Editing a helical minibinder against the UPF0235 protein Enr17x_48820

The target was the UPF0235 protein Enr17x_48820 from Planctomycetaceae: MTTDLQLEFDGTAVLLPVRAQPKSSKNRIDGIHDGRLKVCVTQAPEKGKANKALLKVIKDGLNLRRSQIELHKGETAGLKVFRITEITPDELHQKIRDALNKSG

The starting design was a minibinder of 83 residues: PSEEYKEVIRLFKEFAKSDIKTGKKILKEMIKTIEKMKDADEAEDLARALIRLAKKVDRKYKPAVSRLLRAASNRVSRLRAAQ

Modelled complex:
Amino acid sequence: MTTDLQLEFDGTAVLLPVRAQPKSSKNRIDGIHDGRLKVCVTQAPEKGKANKALLKVIKDGLNLRRSQIELHKGETAGLKVFRITEITPDELHQKIRDALNKSG
Amino acid sequence: PSEEYKEVIRLFKEFAKSDIKTGKKILKEMIKTIEKMKDADEAEDLARALIRLAKKVDRKYKPAVSRLLRAASNRVSRLRAAQ
């Protein structure tokens, strides 16, 4: 279950903790480790490129609209928080579960 | 909808009009009522309704709204785990 994921809240928004892994062989949502969603991107950790790629991988992998998601914290860090709106926590858990099942 | 669902919606509307001291009392009551809910789908529907209603709430109540949504999230999780 995705209950190991340490979600937090900012009013109605859900705060999704992410561990970024740049310079990977594939873009993918890779699992849950230590309370964080592990997300792999092929881009180098250079300013902004990895962050842009991370947002796109998460948005696409979780079937979110671009308007629903933004980088909240961790601009230059490997540990990041994304702010997601217009979603219940249970819906977010379901979307993450679906994404992880597709990855195998 | 259940009595719990209706009561939380009613209390939230009072909460949104209240001062901080009264609002704290109402928040505690809403959380207690959420913890009594017995249908996971209904608790999820409540969370969705609260998100819509909370968009109109003064930003000073943001921490309280966060606590309320955490309570709803926890309740849904517990009910689904019991199935």
């Amino acid at each position: 279950m995705t209950t190991d994921l340490q979600l937090e809240f900012d009013g109605t928004a859900v705060l999704l903790p992410v561990r970024a892994q740049p310079k990977s062989s594939k873009n993918r949502i890779d699992g849950i480790h230590d309370g964080r969603l592990k997300v792999c991107v092929t881009q180098a950790p250079e300013k902004g490129k990895a962050n842009k790629a991370l947002l796109k991988v998460i948005k696409d992998g979780l079937n979110l609209r671009r308007s629903q998601i933004e980088l909240h914290k961790g601009e230059t860090a490997g540990l990041k928080v994304f702010r997601i709106t217009e979603i219940t926590p249970d819906e977010l858990h379901q979307k993450i579960r679906d994404a992880l099942n597709k990855s195998g | 909808p259940s009595e719990e669902y209706k009561e939380v919606i009613r209390l939230f509307k009072e909460f949104a009009k209240s001062d901080i001291k009264t609002g704290k009392k109402i928040l505690k009551e809403m959380i207690k009522t959420i913890e009594k809910m017995k249908d996971a789908d209904e608790a999820e529907d409540l969370a969705r309704a609260l998100i819509r209603l909370a968009k109109k709430v003064d930003r000073k109540y943001k921490p309280a709204v966060s606590r309320l949504l955490r309570a709803a999230s926890n309740r849904v999780s517990r009910l689904r785990a019991a199935q």

The site joined two stretches of the target. One ran from strand residues E8, F9 and D10 into a loop at G11 and T12. The other ran from loop residues E86, I87 and T88 into a helix at P89, D90 and E91. The binder faced this acidic surface with its third and fourth helices.

All structures and binding outcomes here came from computation rather than experiment. Each step edited the best design so far, called the reference, and was judged against it.

The first step changed E to K at position 14, and the complex was predicted to form less readily. The binder's E14 sat in helix 1 and had no steady contact with the target, yet with lysine there the variant could not be placed reliably. The contacts did not explain this result.

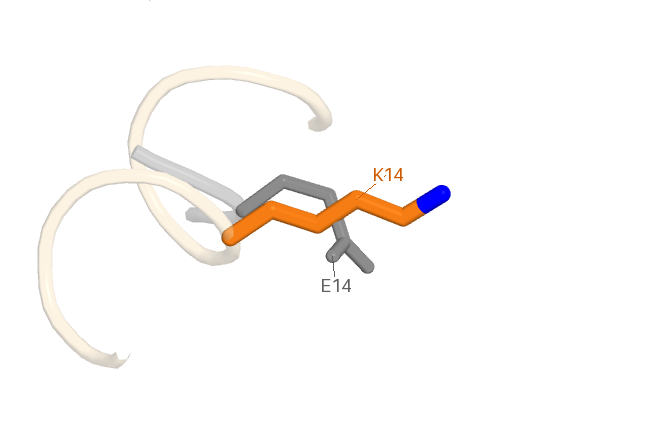
E to K at position 14, with no target residue near enough to draw; close-ups show old side chains in gray, new ones in orange and target residues in blue. These views use one predicted model apiece and draw its polar contacts as dashes; the text follows the consensus of the predictions, so the two can differ.

The second step changed K to Q at position 62. Next to the reference, this variant was predicted to bind worse. In helix 4, K62 had rested against the target's D10 and G11 and formed a salt bridge with D10. Glutamine left the binding arrangement uncertain, which suggested that pairing with D10 was worth more than any relief of repulsion from the target's nearby R83.

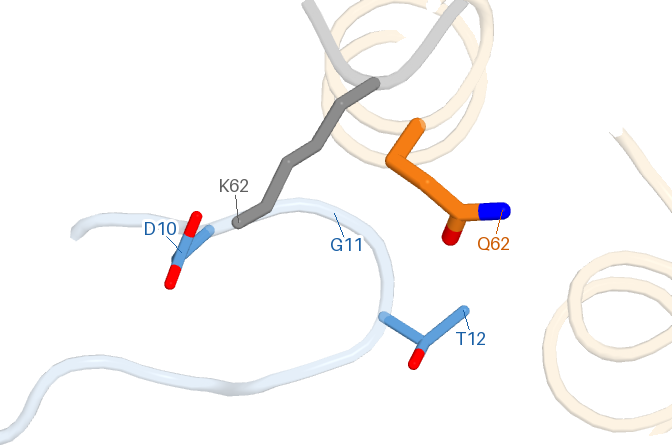
K to Q at position 62, overlaid on the reference pose beside target D10, G11 and T12.

The third step combined R to Q at position 48 with S to N at position 73, and modelled engagement of the target waned sharply. R48 in helix 3 had formed a salt bridge with the target's E91, while S73 in helix 4 had lain against its P89. No dependable complex emerged. Lost charge, added bulk or both could have been responsible.

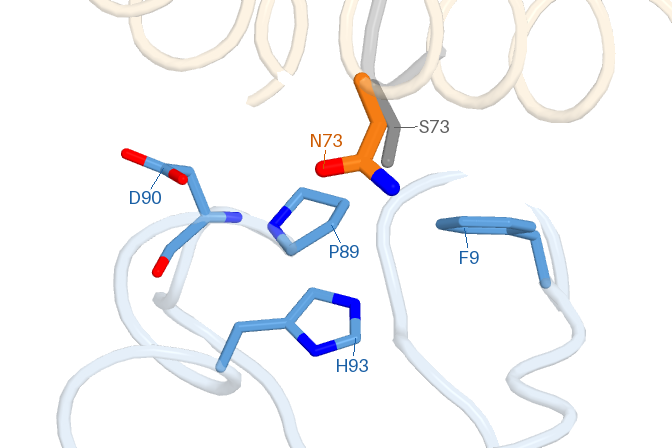
S to N at position 73, overlaid on the reference pose near target F9, P89, D90 and H93.

The fourth step paired I to L at position 51 with R to Y at position 70, edits expected to compromise binding severely. I51 in helix 3 had nestled against the target's T12 and T88, and R70 in helix 4 had bridged to its E8 and touched F9. The variant's position on the target was unresolved, and the altered shape at 51 could not be separated from the missing charge at 70.

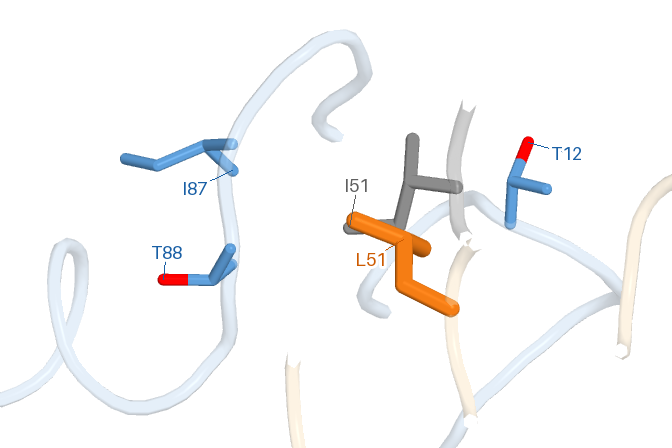
I to L at position 51, with target T12, I87 and T88.

The fifth step changed R to F at position 48, and the computed verdict was a greatly impaired binder. Phenylalanine kept a large side chain but offered no charge to the target's E91, and the model found no convincing placement. Made alone, this edit pointed to a need for arginine's chemistry that bulk could not meet.

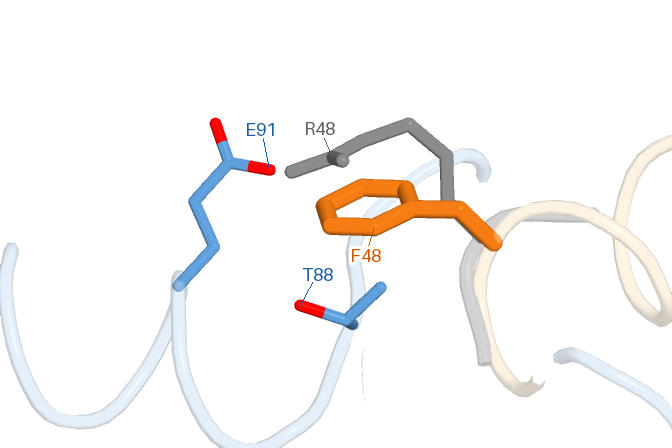
R to F at position 48, with target T88 and E91.

The sixth step changed A to G at position 54, and the complex was predicted to form far more readily. Both residues only grazed the target's T12 from helix 3. The differences appeared nearby, where the binder's K55 now leaned on T12 and its L69 reached the target's F9. Glycine usually costs a helix some stability, but removing the methyl group may have let the surfaces settle closer. This variant became the reference.

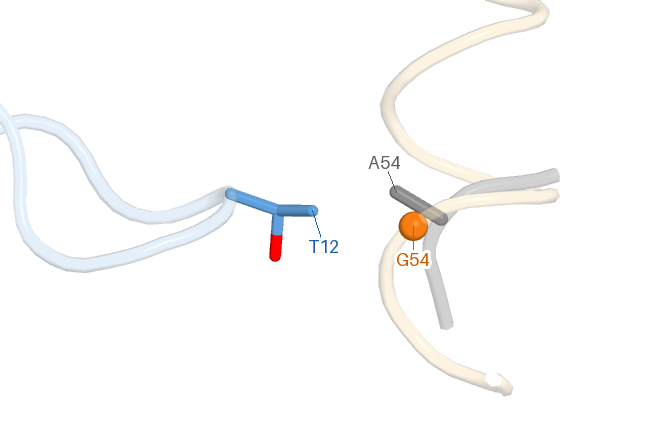
A to G at position 54, with target T12.

The seventh step changed R to K at position 80. Next to the new reference, the variant was predicted to bind much worse. Both side chains formed a salt bridge from helix 4 to the target's D90, so the contacts gave no clear explanation. Arginine's flat guanidinium group can hold a carboxylate with paired hydrogen bonds, which may have suited this spot better.

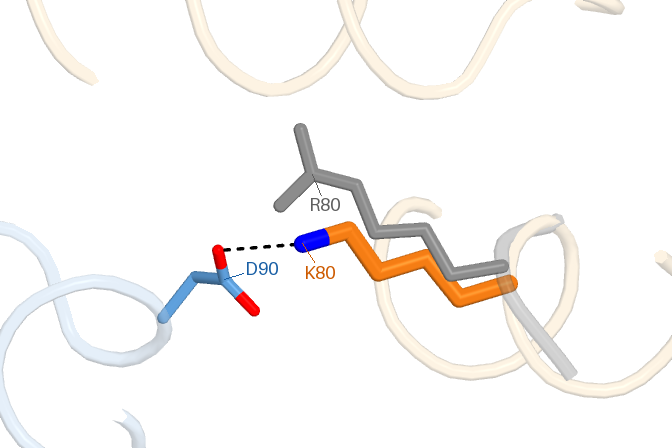
R to K at position 80, with target D90.

The eighth step combined E to Q at position 44 with R to M at position 48, and modelled engagement fell steeply. E44 in helix 3 had touched and hydrogen-bonded to the target's T88, while sitting close to the like charges of D90 and E91. Glutamine removed that negative charge, but methionine also removed the partner for E91. The variant had no trustworthy pose, and neither edit could be singled out.

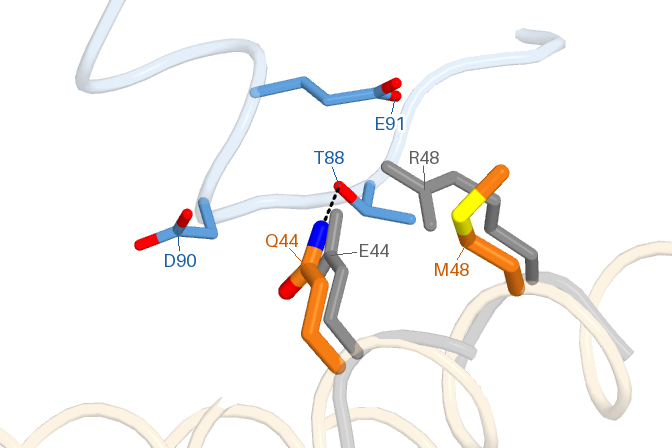
E to Q at position 44 and R to M at position 48, with target T88, D90 and E91.

The ninth step paired E to N at position 44 with S to T at position 66, edits expected to improve binding greatly. N44 kept the contact and hydrogen bond with the target's T88, added a hydrogen bond to E91 and rested against D90. A short, neutral amide had plausibly turned repulsion into attraction. In helix 4, T66 behaved like serine, touching the target's F9 and hydrogen-bonding to the backbone of G11, while the binder's R70 slipped off F9. The credit could not be divided, and both edits joined G54 in the new reference.

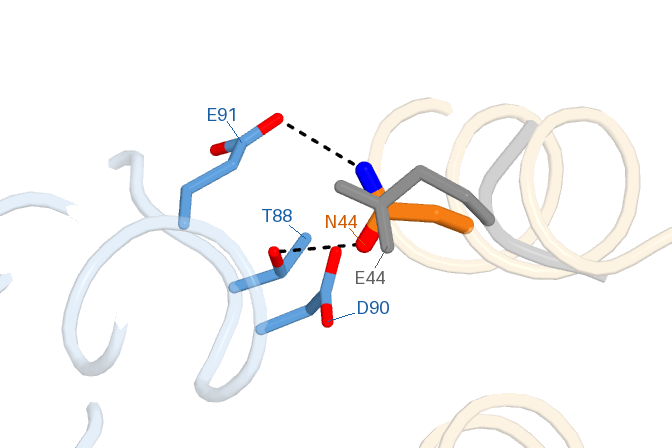
E to N at position 44, with target T88, D90 and E91.

The tenth step changed S to E at position 73, and the computed verdict was a badly impaired binder. Serine had fitted against the target's P89, whereas the glutamate variant could not be positioned with any certainty. A longer, negative side chain probably suited neither the space beside the proline nor the target's neighboring D90.

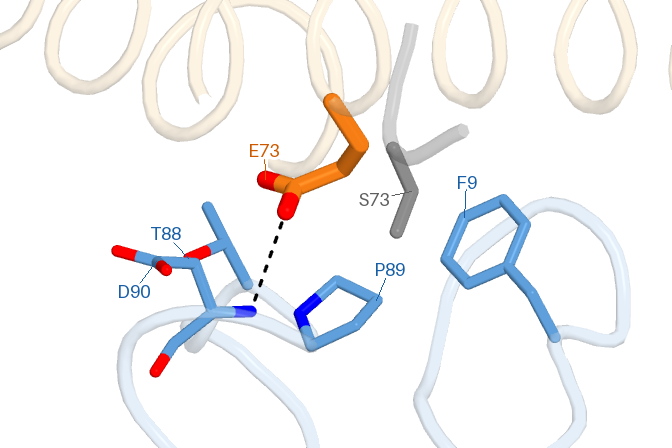
S to E at position 73, with target F9, T88, P89 and D90.

The eleventh step changed R to K at position 70, and the complex was predicted to form about as readily. Lysine preserved the salt bridge to the target's E8. In contrast to position 80, either positive side chain seemed to serve. With no clear gain, the reference kept R70.

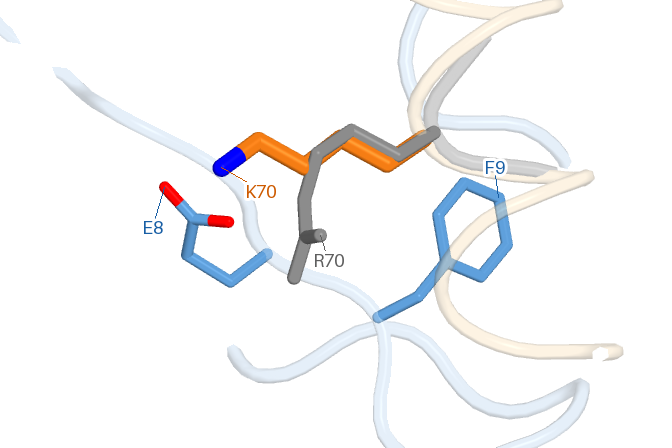
R to K at position 70, with target E8 and F9.

The twelfth step combined R to Y at position 48 with T to R at position 66. Against the reference, this variant was predicted to bind far worse. Y48 lay on the target's I87 and T88 in place of bridging to E91, and R66 still touched F9 but lacked the hydrogen bond to the G11 backbone. The binder also lost N44's hydrogen bond to E91, I51's contact with T88 and K62's packing against D10. The new aromatic contacts apparently could not offset these losses.

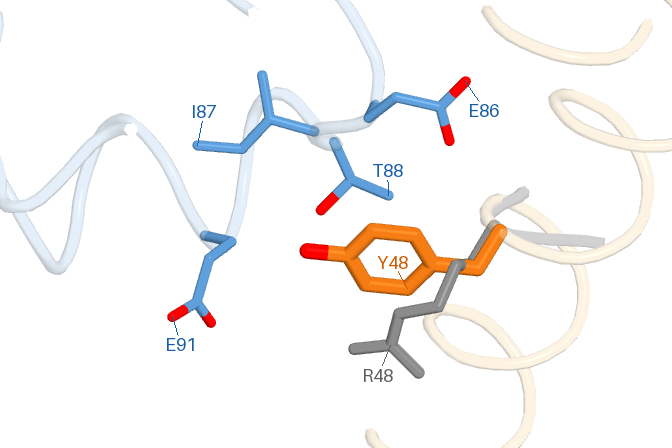
R to Y at position 48, with target E86, I87, T88 and E91.

The thirteenth step paired R to Q at position 48 with L to A at position 69, and modelled engagement dropped heavily. L69 in helix 4 had covered the target's F9 and T12. Alanine was probably too short to do so, and glutamine could not form the salt bridge to E91. Either might have accounted for the lack of a well-defined complex.

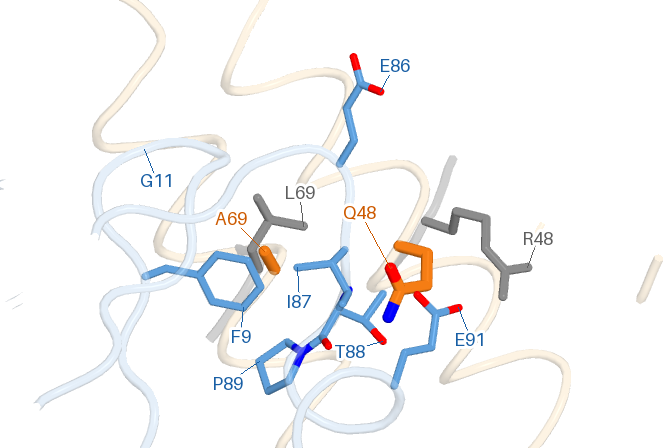
R to Q at position 48 and L to A at position 69, overlaid on the reference pose near target F9, G11, E86 to P89 and E91.

The fourteenth step combined L to Q at position 69 with S to R at position 73, edits expected to weaken binding greatly. They put a polar amide where leucine had met the target's F9 and T12, and a long, charged group where serine had met P89. The pose became unreliable, perhaps through poorer hydrophobic contact, crowding or both.

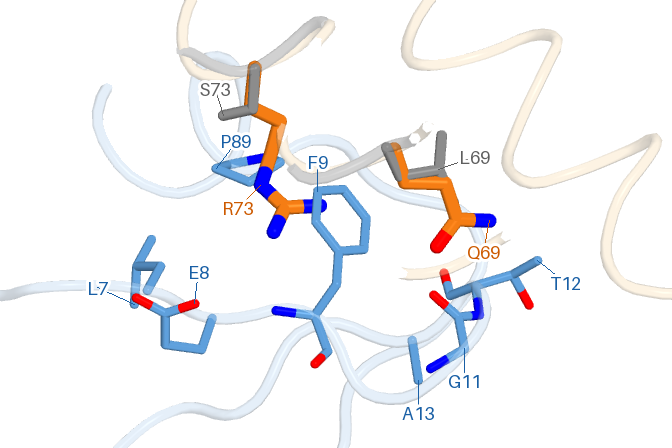
L to Q at position 69 and S to R at position 73, overlaid on the reference pose near target L7 to F9, G11 to A13 and P89.

The fifteenth step changed S to P at position 73, and the computed verdict was a strongly impaired binder. Serine's contact with the target's P89 gave way to an uncertain arrangement. Proline is compact, but it lacks a backbone hydrogen-bond donor and may have distorted helix 4.

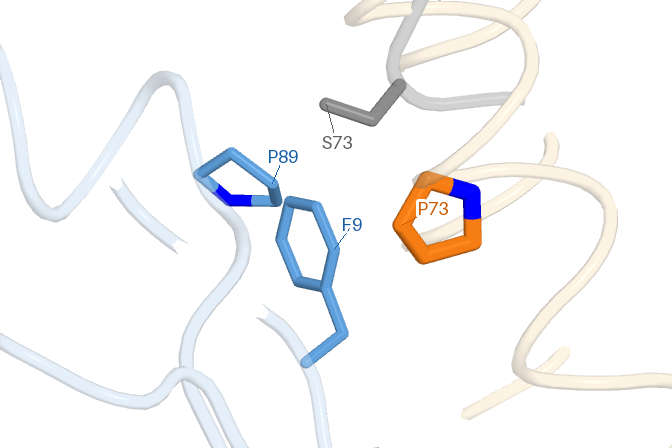
S to P at position 73, with target F9 and P89.

The sixteenth step paired G to M at position 54 with L to I at position 69, and the complex was predicted to form much less readily. Methionine added bulk where glycine had skimmed the target's T12, and isoleucine reshaped the side chain that had met F9 and T12. No credible pose resulted. Crowding at 54 would fit the earlier gain from glycine, though this pair could not establish it.

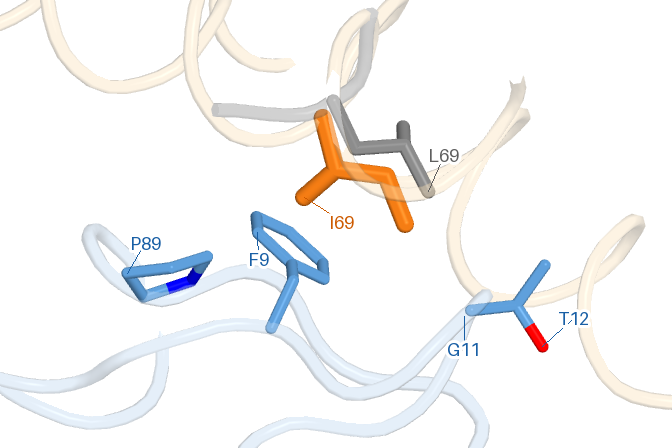
L to I at position 69, overlaid on the reference pose near target F9, G11, T12 and P89.

The seventeenth step changed N to L at position 44. Beside the reference, the variant was predicted to bind much worse. Leucine still touched the target's T88 but lost the hydrogen bonds to T88 and E91 and the contact with D90. The binder's R80 also let go of D90, salt bridge included. Similar size was apparently not enough without the polar group.

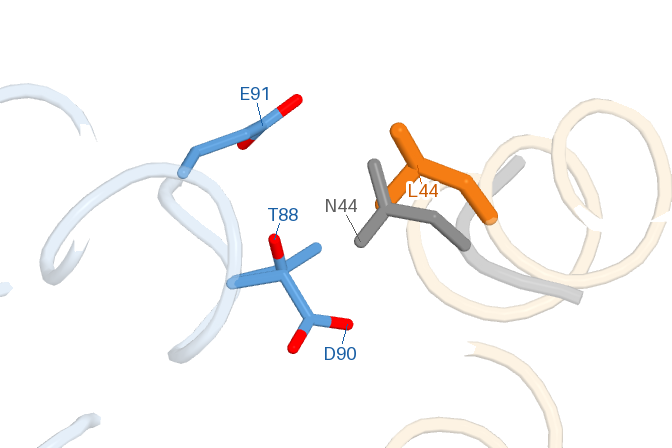
N to L at position 44, with target T88, D90 and E91.

The eighteenth step changed N to Q at position 44, and modelled engagement declined sharply. Glutamine carried the same amide on a longer arm, but only brushed the target's T88, D90 and E91. The binder's R80 stopped packing against D90, although R70 regained F9. The amide's reach therefore seemed to matter as much as its chemistry.

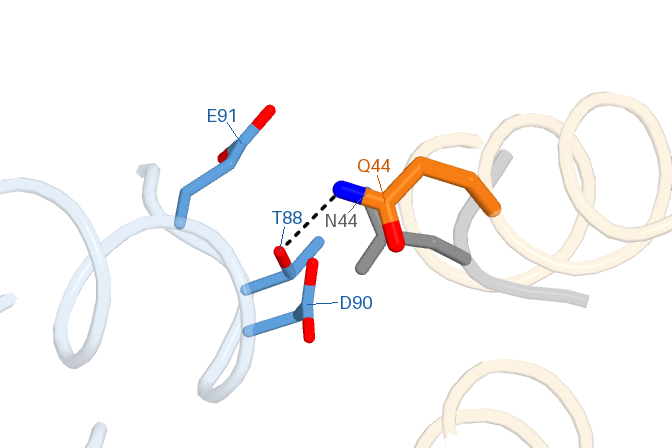
N to Q at position 44, with target T88, D90 and E91.

The best design overall came from the ninth step, with E to N at position 44, A to G at position 54 and S to T at position 66. It had a confidently modelled interface and was predicted to bind far better than the start.

Its sequence was: PSEEYKEVIRLFKEFAKSDIKTGKKILKEMIKTIEKMKDADEANDLARALIRLGKKVDRKYKPAVTRLLRAASNRVSRLRAAQ

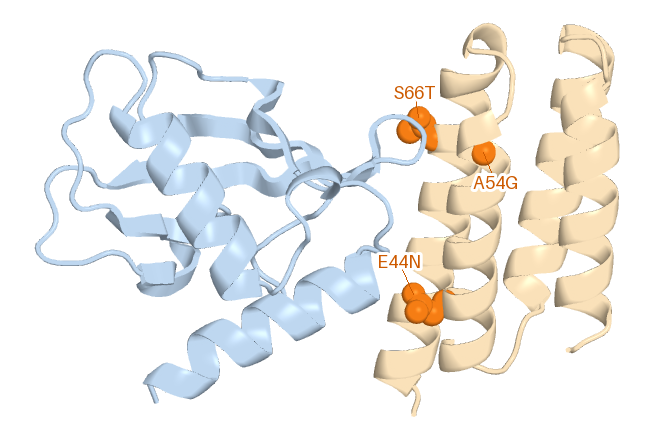
The final complex, with the target in pale blue, the binder in pale orange and side chains that differ from the start as orange spheres.

For this target, the predictions favored positive binder side chains facing the acidic residues: R48 at E91, K62 at D10, R80 at D90, and arginine or lysine at position 70 for E8. The binder's K55 also paired with E86, but was never varied. At position 44 they favored asparagine, short and neutral enough to hydrogen-bond with the target's T88 and E91.

Between these polar contacts, the favored design laid I51 and L69 over the target's F9 and T12, though both were only edited in pairs. It kept small residues where the surfaces met, with G54 near T12, S73 against P89 and a hydroxyl-bearing T66 at the G11 backbone. The predictions argued against removing the charge at 48 or 62, using lysine at 80, lengthening the amide at 44 or replacing it with leucine, and putting glutamate or proline at 73.